Reading an antibody interface with a LytTR family regulator

The starting design was an antibody Fv, made of heavy chain (HC) and light chain (LC) variable domains, modelled against a LytTR family transcriptional regulator from Eubacteriales. It sat with CDR-H2 on a set of target strands, CDR-H3 reaching toward the neighbouring loops, and CDR-L3 against another loop. All structures and effects on binding described here came from computer prediction, not laboratory measurement.

Target sequence, possibly a single domain: MQLSALNGNKNDTLINVDFDEIIYFETSTIIHKVILHCKNRQVEFYSKMKDVENMIDERFCRCHNSFLINKDKIKEIDKKNRIVYMINGEECLVSTRGIKKLLNSEKEI

Starting design: VH: EVQLVESGGGLVQPGGSLRLSCVASGFTFSNHIMNWVRQAPGKGLEWLSYIFRSGDFIYYADSVKGRFTISRDNAKNSMYLQMNSLRAEDTAVYYCVRLSYVLLDDDSALVFDSWGQGTLVTVSS VL: DIVMTQSPLSLPVTPGEPASISCRSSQSLVNEGLNKLDWYLQKPGQSPQLLIYLASYRASGVPDRFSGSGSGTDFTLKISRVEAEDVGVYYCMQGLNGFTFGQGTRLEIK

In silico complex, binder last:
């Protein structure tokens, strides 16, 4: 399955990204932009996180208002400090409610 | 302890060039968006540029766009500002500044939580 | 395009008296229920330091005599009892779309 987005940093060039390449999404410092994080590249595009949630599937979790992560790319969850470590060595914030969402998903598997 | 140390400031003629450096320690440099902020003598703060963690996204204030180039080398915990076509109004103290998330539960703020000591650039004929 | 305007630009105070600094933005700074407005203090001879974030949250180590308030376009920083160590220049900053500082308010002991 793929995400199609307009790269706001390259004259709105259309890109397609396989969900398996995606590690997480993060909100930008520019209003109404979202950053897509893959292993070897990052892409910034115009969207809101809520709209991104409608473009992806159940492997993804909105674990924090600023972060939408691929559960298949989680390395470790630090519940005490509320950090999710991704397989690329990067950190995502997770809220108290986000931790409950992540743990309930593992129980259903 | 977080430390940011700027260097490379000095006296330069109008139209000249300088390269500023910032060396970071006490944190995982590659996890942070880094910024340059300047302050002309007796004046206020002016944000100039930031560079995202991998260096893929760069933004400039209009006052320096096309003349200044920000870059980073994560292996050296370093950020740089190449300043070309310098003008008298570029005379300022230049600060290296770290942007970090402050932990709130579902919400977060990105704040300038660590500032270097600054390096003075003087552009004078 | 967001313009940040502070008043007053100069604020002489007597130690122990309250102080109030206004910051106004050219457009609302609210995004998803949060006011993207921060306050910084630059003490004489020092680099700026964070005081308040998201309009009203005190940064770590900031005394409770400092408080921030306001929403949308109008924001206020208050010091309930000014101390000599509070001397410096206070800046508001919008973080809604990029970053823009106000022109600063110089607080001085008279």
């Amino acid at each position: 399955m793929q995400l199609s987005a307009l790269n706001g940093n390259k004259n709105d060039t259309l890109i397609n990204v396989d969900f398996d390449e995606i590690i997480y999404f993060e909100t930008s410092t520019i209003i109404h932009k979202v950053i897509l994080h893959c292993k070897n590249r990052q892409v910034e595009f115009y969207s809101k996180m809520k709209d991104v949630e409608n473009m992806i599937d159940e492997r993804f979790c909105r674990c924090h208002n600023s972060f939408l992560i691929n559960k298949d790319k989680i390395k470790e969850i630090d519940k005490k400090n509320r950090i999710v470590y991704m397989i690329n060595g990067e950190e995502c914030l997770v809220s108290t409610r986000g931790i409950k969402k992540l743990l309930n998903s593992e129980k259903e598997i | 302890e977080v430390q940011l140390v700027e260097s490379g400031g000095g006296l330069v003629q109008p139209g000249g060039s300088l390269r500023l450096s910032c060396v970071a320690s006490g944190f995982t440099f590659s996890n942070h968006i880094m910024n340059w902020v300047r302050q002309a003598p007796g004046k206020g703060l002016e944000w100039l540029s930031y560079i995202f963690r991998s260096g893929d996204f760069i933004y400039y204030a209009d006052s320096v766009k096309g003349r200044f180039t920000i870059s980073r080398d994560n292996a050296k915990n370093s950020m740089y500002l190449q300043m070309n076509s310098l003008r008298a109004e570029d005379t300022a103290v230049y600060y290296c500044v770290r942007l970090s998330y402050v932990l709130l539960d579902d919400d977060s703020a990105l704040v300038f939580d660590s500032w270097g000591q600054g390096t003075l650039v003087t552009v004078s004929s | 395009d967001i313009v940040m305007t502070q008043s007053p630009l100069s604020l002489p105070v007597t130690p122990g008296e309250p102080a109030s600094i206004s910051c106004r933005s050219s457009q609302s700074l609210v995004n998803e229920g949060l006011n993207k407005l921060d306050w910084y203090l630059q003490k004489p001879g020092q680099s700026p330091q964070l005081l308040i974030y998201l309009a009203s949250y005190r940064a770590s180590g900031v005394p409770d005599r400092f408080s921030g308030s306001g929403s949308g376009t109008d924001f206020t920083l208050k010091i309930s009892r000014v101390e000599a160590e509070d001397v410096g220049v206070y800046y508001c900053m919008q973080g809604l779309n990029g970053f823009t500082f106000g022109q600063g308010t110089r607080l001085e002991i008279k």

Numbering runs sequentially along each chain rather than by an antibody scheme. Binder residues carry HC or LC, and unprefixed residues belong to the target.

In CDR-H2, HC R53 formed a salt bridge with E26, HC F57 lay across I35, Q42, V43 and E44, and HC Y59 joined I30 to E44. In CDR-H3, HC Y101 hydrogen bonded to E26 and rested against F67 and L93, while HC D105 paired with R82. CDR-L3 held the loop from T29 to I31. Each trial was built on and compared with the baseline, the best design up to that point.

The first trial made the replacement HC S108I in CDR-H3, where the serine had hydrogen bonded to S66. Benchmarked against the baseline, the variant ranked lower for predicted binding. Isoleucine touched H64 and S66, but it has no hydroxyl, and nonpolar contact was probably a poor exchange for a hydrogen bond on this polar patch.

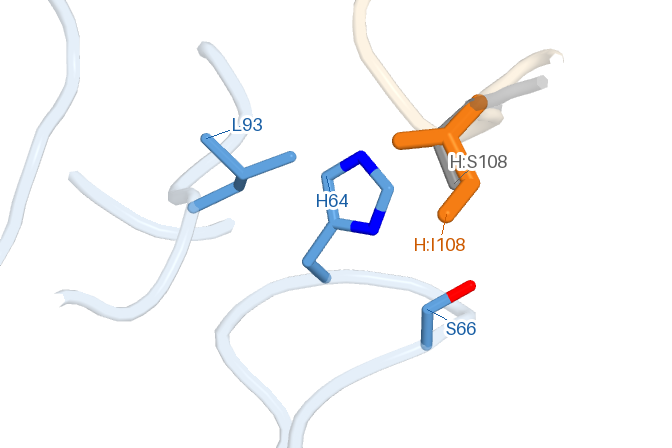
HC S108I near H64, S66 and L93, with the old side chain gray, the new one orange and target residues blue. Only one of the repeated predictions is pictured each time, with dashes for its possible hydrogen bonds; some don't hold up in repeat predictions, and the text doesn't count them.

The second trial combined HC D56L and HC Y59W in CDR-H2 with LC G98E in CDR-L3. The aspartate had grazed Q42, the tyrosine had contacted I30 and E44, and the glycine had shared a backbone hydrogen bond with T29. This binder was predicted to hold the target far more loosely. Leucine met Q42 and tryptophan kept I30, but the bonds to E44 and T29 disappeared, as did the distant salt bridge from HC D105 to R82. Those losses may explain the drop, though no single replacement could be blamed.

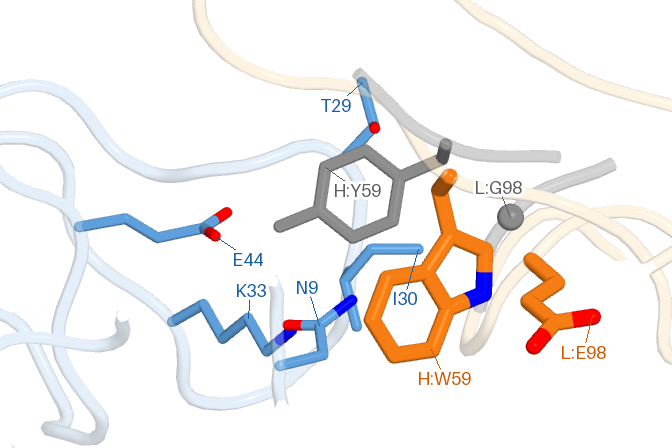
HC Y59W and LC G98E near T29, I30, K33 and E44.

Next came LC N31Y in CDR-L1, whose asparagine had only brushed the target's I31. Predicted engagement remained about steady. The ring settled against I31, apparently adding little at a residue that CDR-L3 already covered.

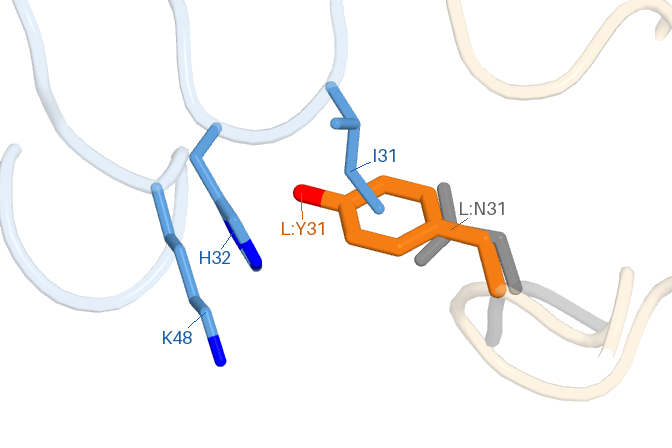
LC N31Y near the target's I31, H32 and K48.

The fourth trial was HC R53F in CDR-H2. The arginine had paired with E26 and hydrogen bonded to H37. The computed result was much weaker binding. The phenylalanine could not be placed reliably, so its contacts were unknown, but a neutral ring can supply neither the charge nor the hydrogen bond donors that this site seemed to need.

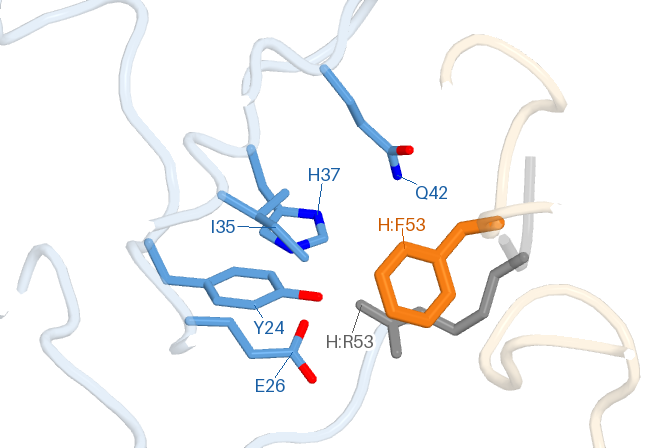
HC R53F near Y24, E26, I35 and H37.

LC N97S altered a CDR-L3 asparagine that lay against I31 and hydrogen bonded to its backbone. The variant ranked about equally with the baseline for predicted binding. Serine preserved both interactions, and LC N31 moved against I31. Either small polar side chain seemed adequate here.

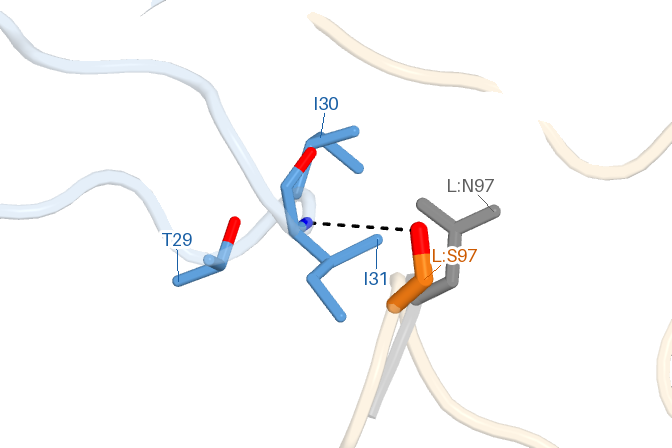
LC N97S near T29, I30 and I31.

The sixth trial joined HC Y50M and HC S54I in CDR-H2 with LC G98K. The tyrosine had touched and hydrogen bonded to T29, the serine had bonded to Q42, and the glycine had bonded to the T29 backbone. The model had this binder gripping more loosely. Methionine and isoleucine stayed beside their partners without the hydrogen bonds, and LC F99 left T29. Lysine kept the backbone bond and reached I30. The missing hydroxyls were a plausible cause, but were not tested separately.

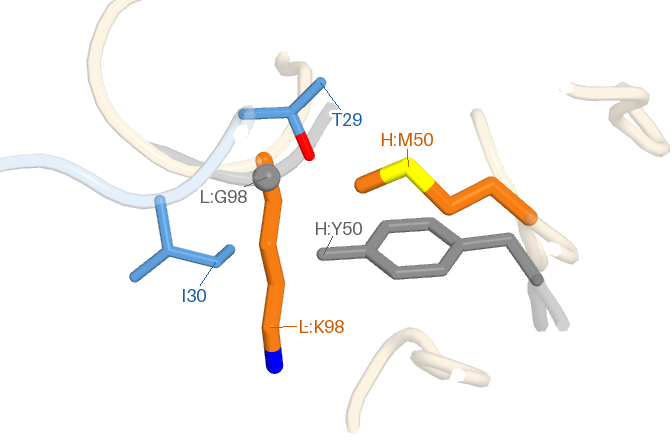
HC Y50M and LC G98K near T29 and I30.

LC G98L was then tried alone, again at the glycine that met T29 through its backbone. Engagement was predicted to intensify, and the variant became the baseline. Leucine retained that bond and added contact with I30, while LC N31 closed on I31. Covering a hydrophobic residue without disturbing the backbone pairing probably helped. Lysine had reached I30 too, but its companion replacements obscured any benefit.

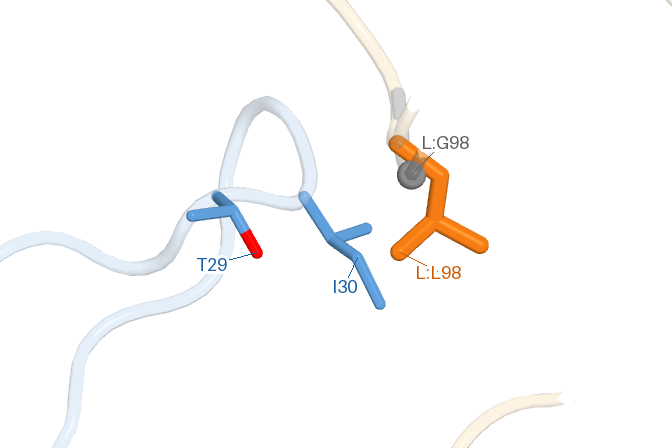
LC G98L near T29 and I30.

The eighth trial, HC F57H, changed the CDR-H2 ring spanning I35, Q42, V43 and E44. Weaker binding was computed. Histidine hydrogen bonded to N9 and the Q42 backbone but gave up I35 and E44. The new bonds apparently did not repay the loss of broad nonpolar coverage.

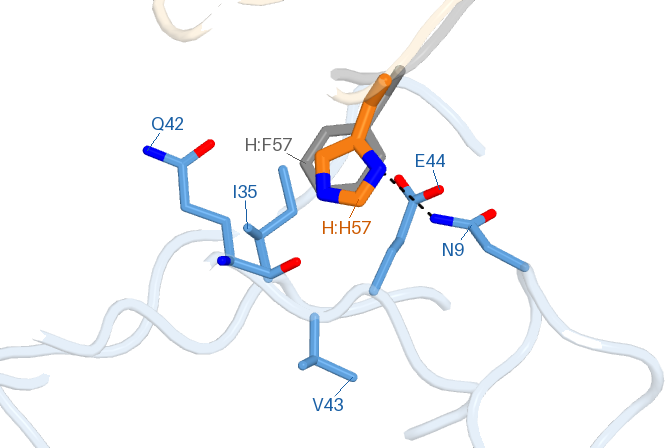
HC F57H near N9, I35, Q42, V43 and E44.

HC Y59L replaced the nearby tyrosine, which in this baseline touched I30 and hydrogen bonded to K33 and E44. It ranked below the baseline for predicted binding. Leucine kept only I30, HC F57 slipped from I35 and Q42, and HC R53 lost a bond to Y24. The tyrosine probably both supplied a useful hydroxyl and supported its neighbours, consistent with the lost E44 bond when tryptophan stood here.

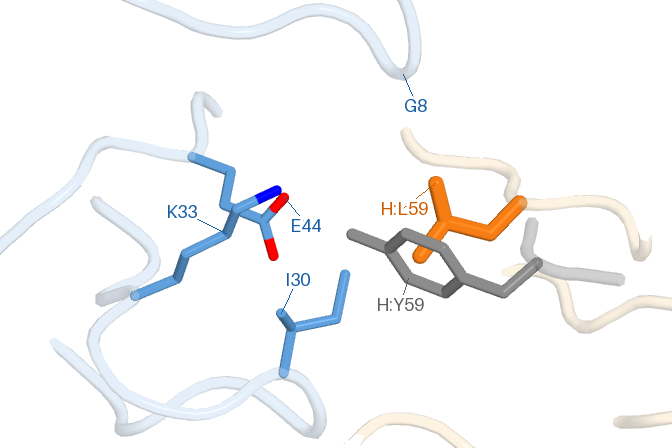
HC Y59L near I30, K33 and E44.

The tenth trial was HC L104A, at a CDR-H3 leucine that scarcely reached R82. This binder was predicted to hold the target more tightly and became the baseline. Alanine made only glancing contact with H64 and R82, and HC Y101 gained contact with S66. The contacts did not really explain the gain, although less bulk may have let the loop settle.

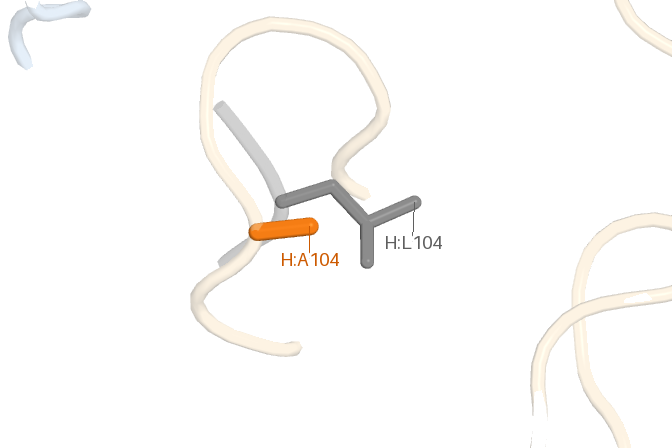
HC L104A, with no target residue close enough to be drawn.

The next trial combined HC F57Y, HC Y101G and LC L34I. The phenylalanine had covered the strands, the CDR-H3 tyrosine had engaged E26, S66, F67 and L93, and the CDR-L1 leucine had skimmed N65. Predicted engagement faded sharply. The new tyrosine bonded to the backbone of Q42 and E44 but left I35, glycine made no lasting contact, and isoleucine still only skimmed N65. HC D105 also lost R82, despite new hydrogen bonds elsewhere. Removing the CDR-H3 ring was a likely contributor, though its share was not isolated.

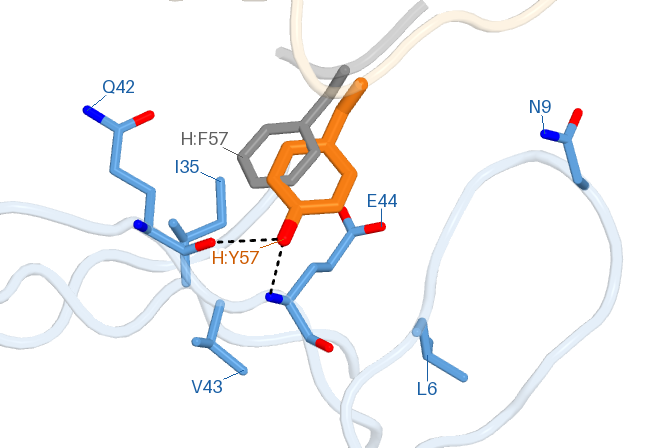
HC F57Y near I35, Q42, V43 and E44.

HC D106E lengthened a CDR-H3 aspartate that hydrogen bonded to S95 and the N65 backbone. Computed binding was essentially unaltered. Glutamate kept these bonds and engaged N65 more closely, so the site seemed to accommodate either length of acid.

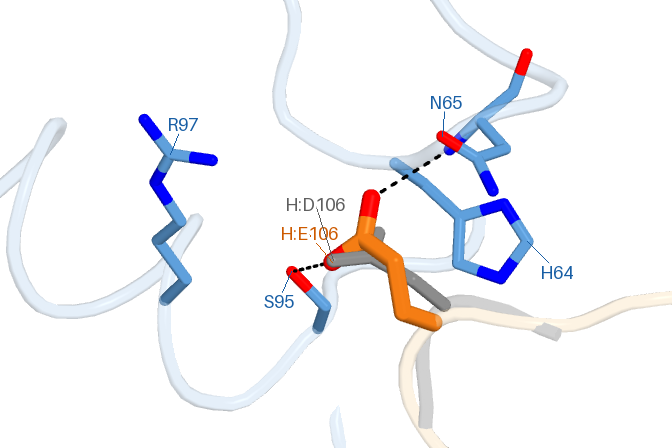
HC D106E near H64, N65, S95 and R97.

The thirteenth trial, HC L110H, changed a CDR-H3 leucine at the fringe of T29. Against the baseline, it ranked lower for predicted binding. Histidine pressed against T29 while LC F99 lost its contact there, and new bonds from HC Y50 to T29 and HC Y59 to N9 did not compensate. The polar ring may have crowded a site that was already well occupied.

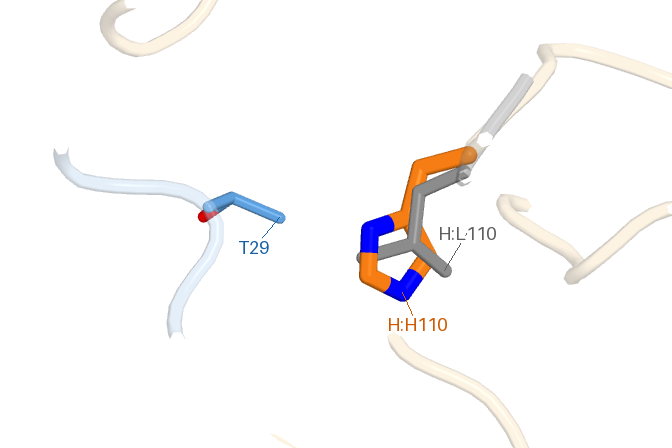
HC L110H near T29.

HC F57Y was then tried by itself, adding a hydroxyl to the ring over I35, Q42, V43 and E44. Looser binding was predicted. Tyrosine again bonded to the backbone of Q42 and E44 and, like histidine, left I35, which suggested that this hydrophobic contact mattered more than added polar ones. The drop was smaller than in the eleventh trial, implying that the other replacements there had added to the cost.

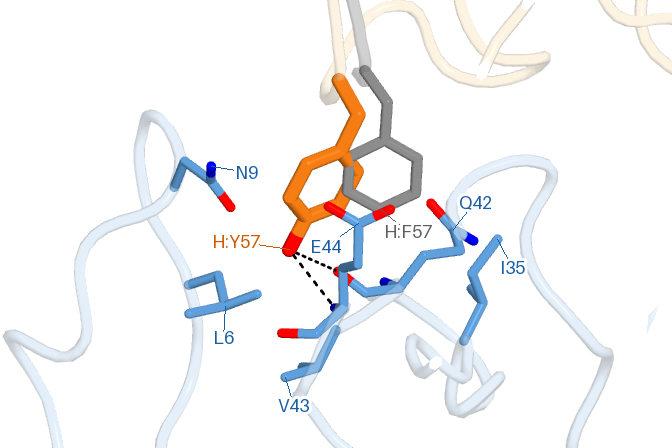
HC F57Y near N9, I35, Q42, V43 and E44.

The fifteenth trial brought together HC Y101A, HC D106N and LC F99H. The tyrosine had spanned E26, S66, F67 and L93, the aspartate had bonded to N65 and S95, and the CDR-L3 phenylalanine had rested on T29. Engagement was expected to fade greatly. Alanine hardly reached L93, asparagine only grazed S95 and T96, and histidine had no stable partner, although HC D107 bonded to N65. With several sites loosened together, the cost could not be apportioned.

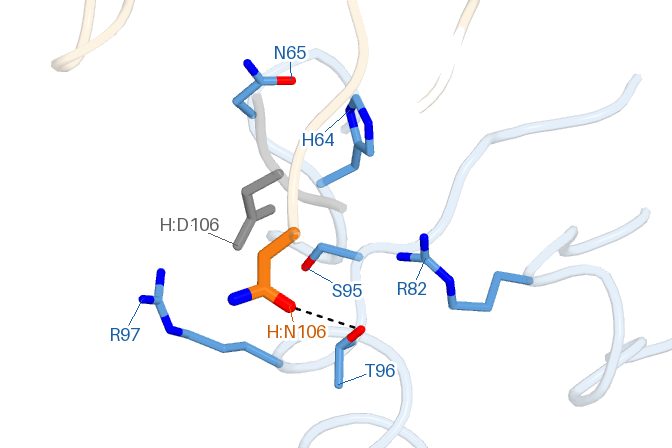
HC D106N near N65, S95 and T96.

HC N31K in CDR-H1 was next combined with HC D56Q and HC D106E. The asparagine had been marginally in touch with E91, as had HC D56 with Q42, while HC D106 had bonded to N65 and S95. Tighter binding was computed, and this became the baseline. Lysine formed a salt bridge with E91, glutamine lay against Q42 and bonded to its backbone, and glutamate reached R97. HC A104 gained a backbone bond to R82 as HC D105 lost one to H64. Since HC D106E alone had changed little, the new partners for E91 and Q42 were the likelier explanation, though neither was tested singly.

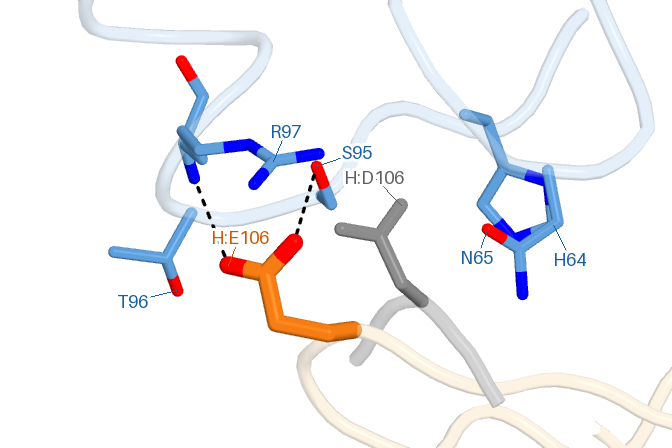
HC D106E near N65, S95, T96 and R97.

HC E106Q removed the charge from the CDR-H3 glutamate contacting N65, S95 and R97. It ranked about level with the baseline for predicted binding and was not kept. Glutamine only brushed H64, N65 and S95, while HC D105 gained a backbone bond with T96. That bond may have compensated, or this position may simply have contributed little.

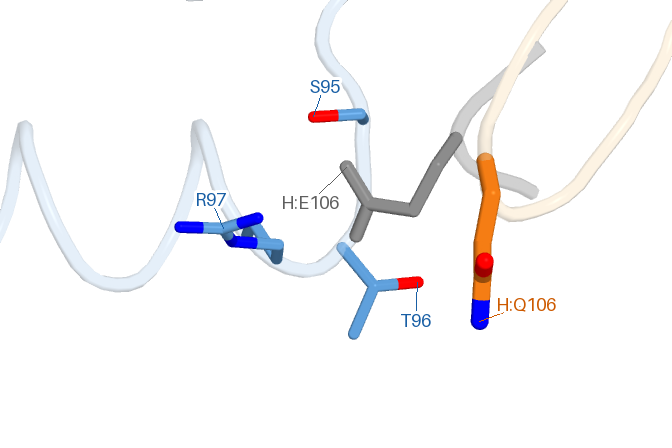
HC E106Q near S95, T96 and R97.

The best design overall came from the sixteenth trial and carried LC G98L with HC N31K, HC D56Q, HC L104A and HC D106E. Its predicted binding ranked far above the start, and its interface was modelled with confidence.

Final design: VH: EVQLVESGGGLVQPGGSLRLSCVASGFTFSKHIMNWVRQAPGKGLEWLSYIFRSGQFIYYADSVKGRFTISRDNAKNSMYLQMNSLRAEDTAVYYCVRLSYVLADEDSALVFDSWGQGTLVTVSS VL: DIVMTQSPLSLPVTPGEPASISCRSSQSLVNEGLNKLDWYLQKPGQSPQLLIYLASYRASGVPDRFSGSGSGTDFTLKISRVEAEDVGVYYCMQGLNLFTFGQGTRLEIK

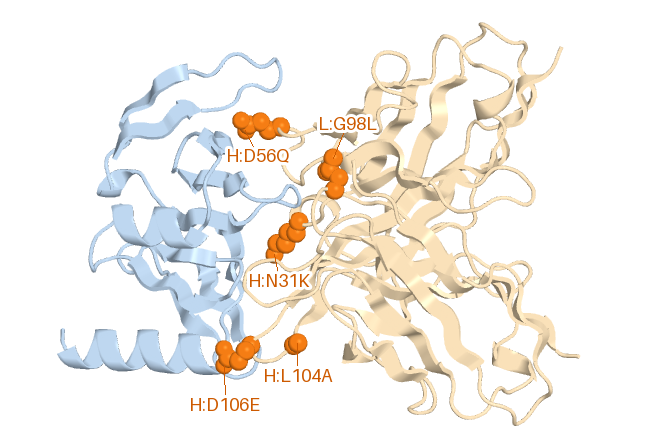
The whole final complex, with the target pale blue, the binder pale orange and side chains that differ from the start as orange spheres.

For this target, the predictions favored a core in CDR-H2: arginine at HC 53 against E26, phenylalanine at HC 57 over I35, and tyrosine at HC 59 linking I30 with K33 and E44. They also favored leucine at LC 98 against I30, with the backbone bond to T29 intact, and a small residue at HC 104. Support for tyrosine at HC 101, lysine at HC 31 and glutamine at HC 56 came only from combined replacements, and the pairing of HC D105 with R82 was retained but never directly tested. LC 31, LC 97 and HC 106 tolerated some variation. The predictions argued against trading hydrogen bonding side chains for nonpolar ones at HC 53, HC 59 or HC 108, putting a polar ring at HC 57, and adding histidine at HC 110 beside T29.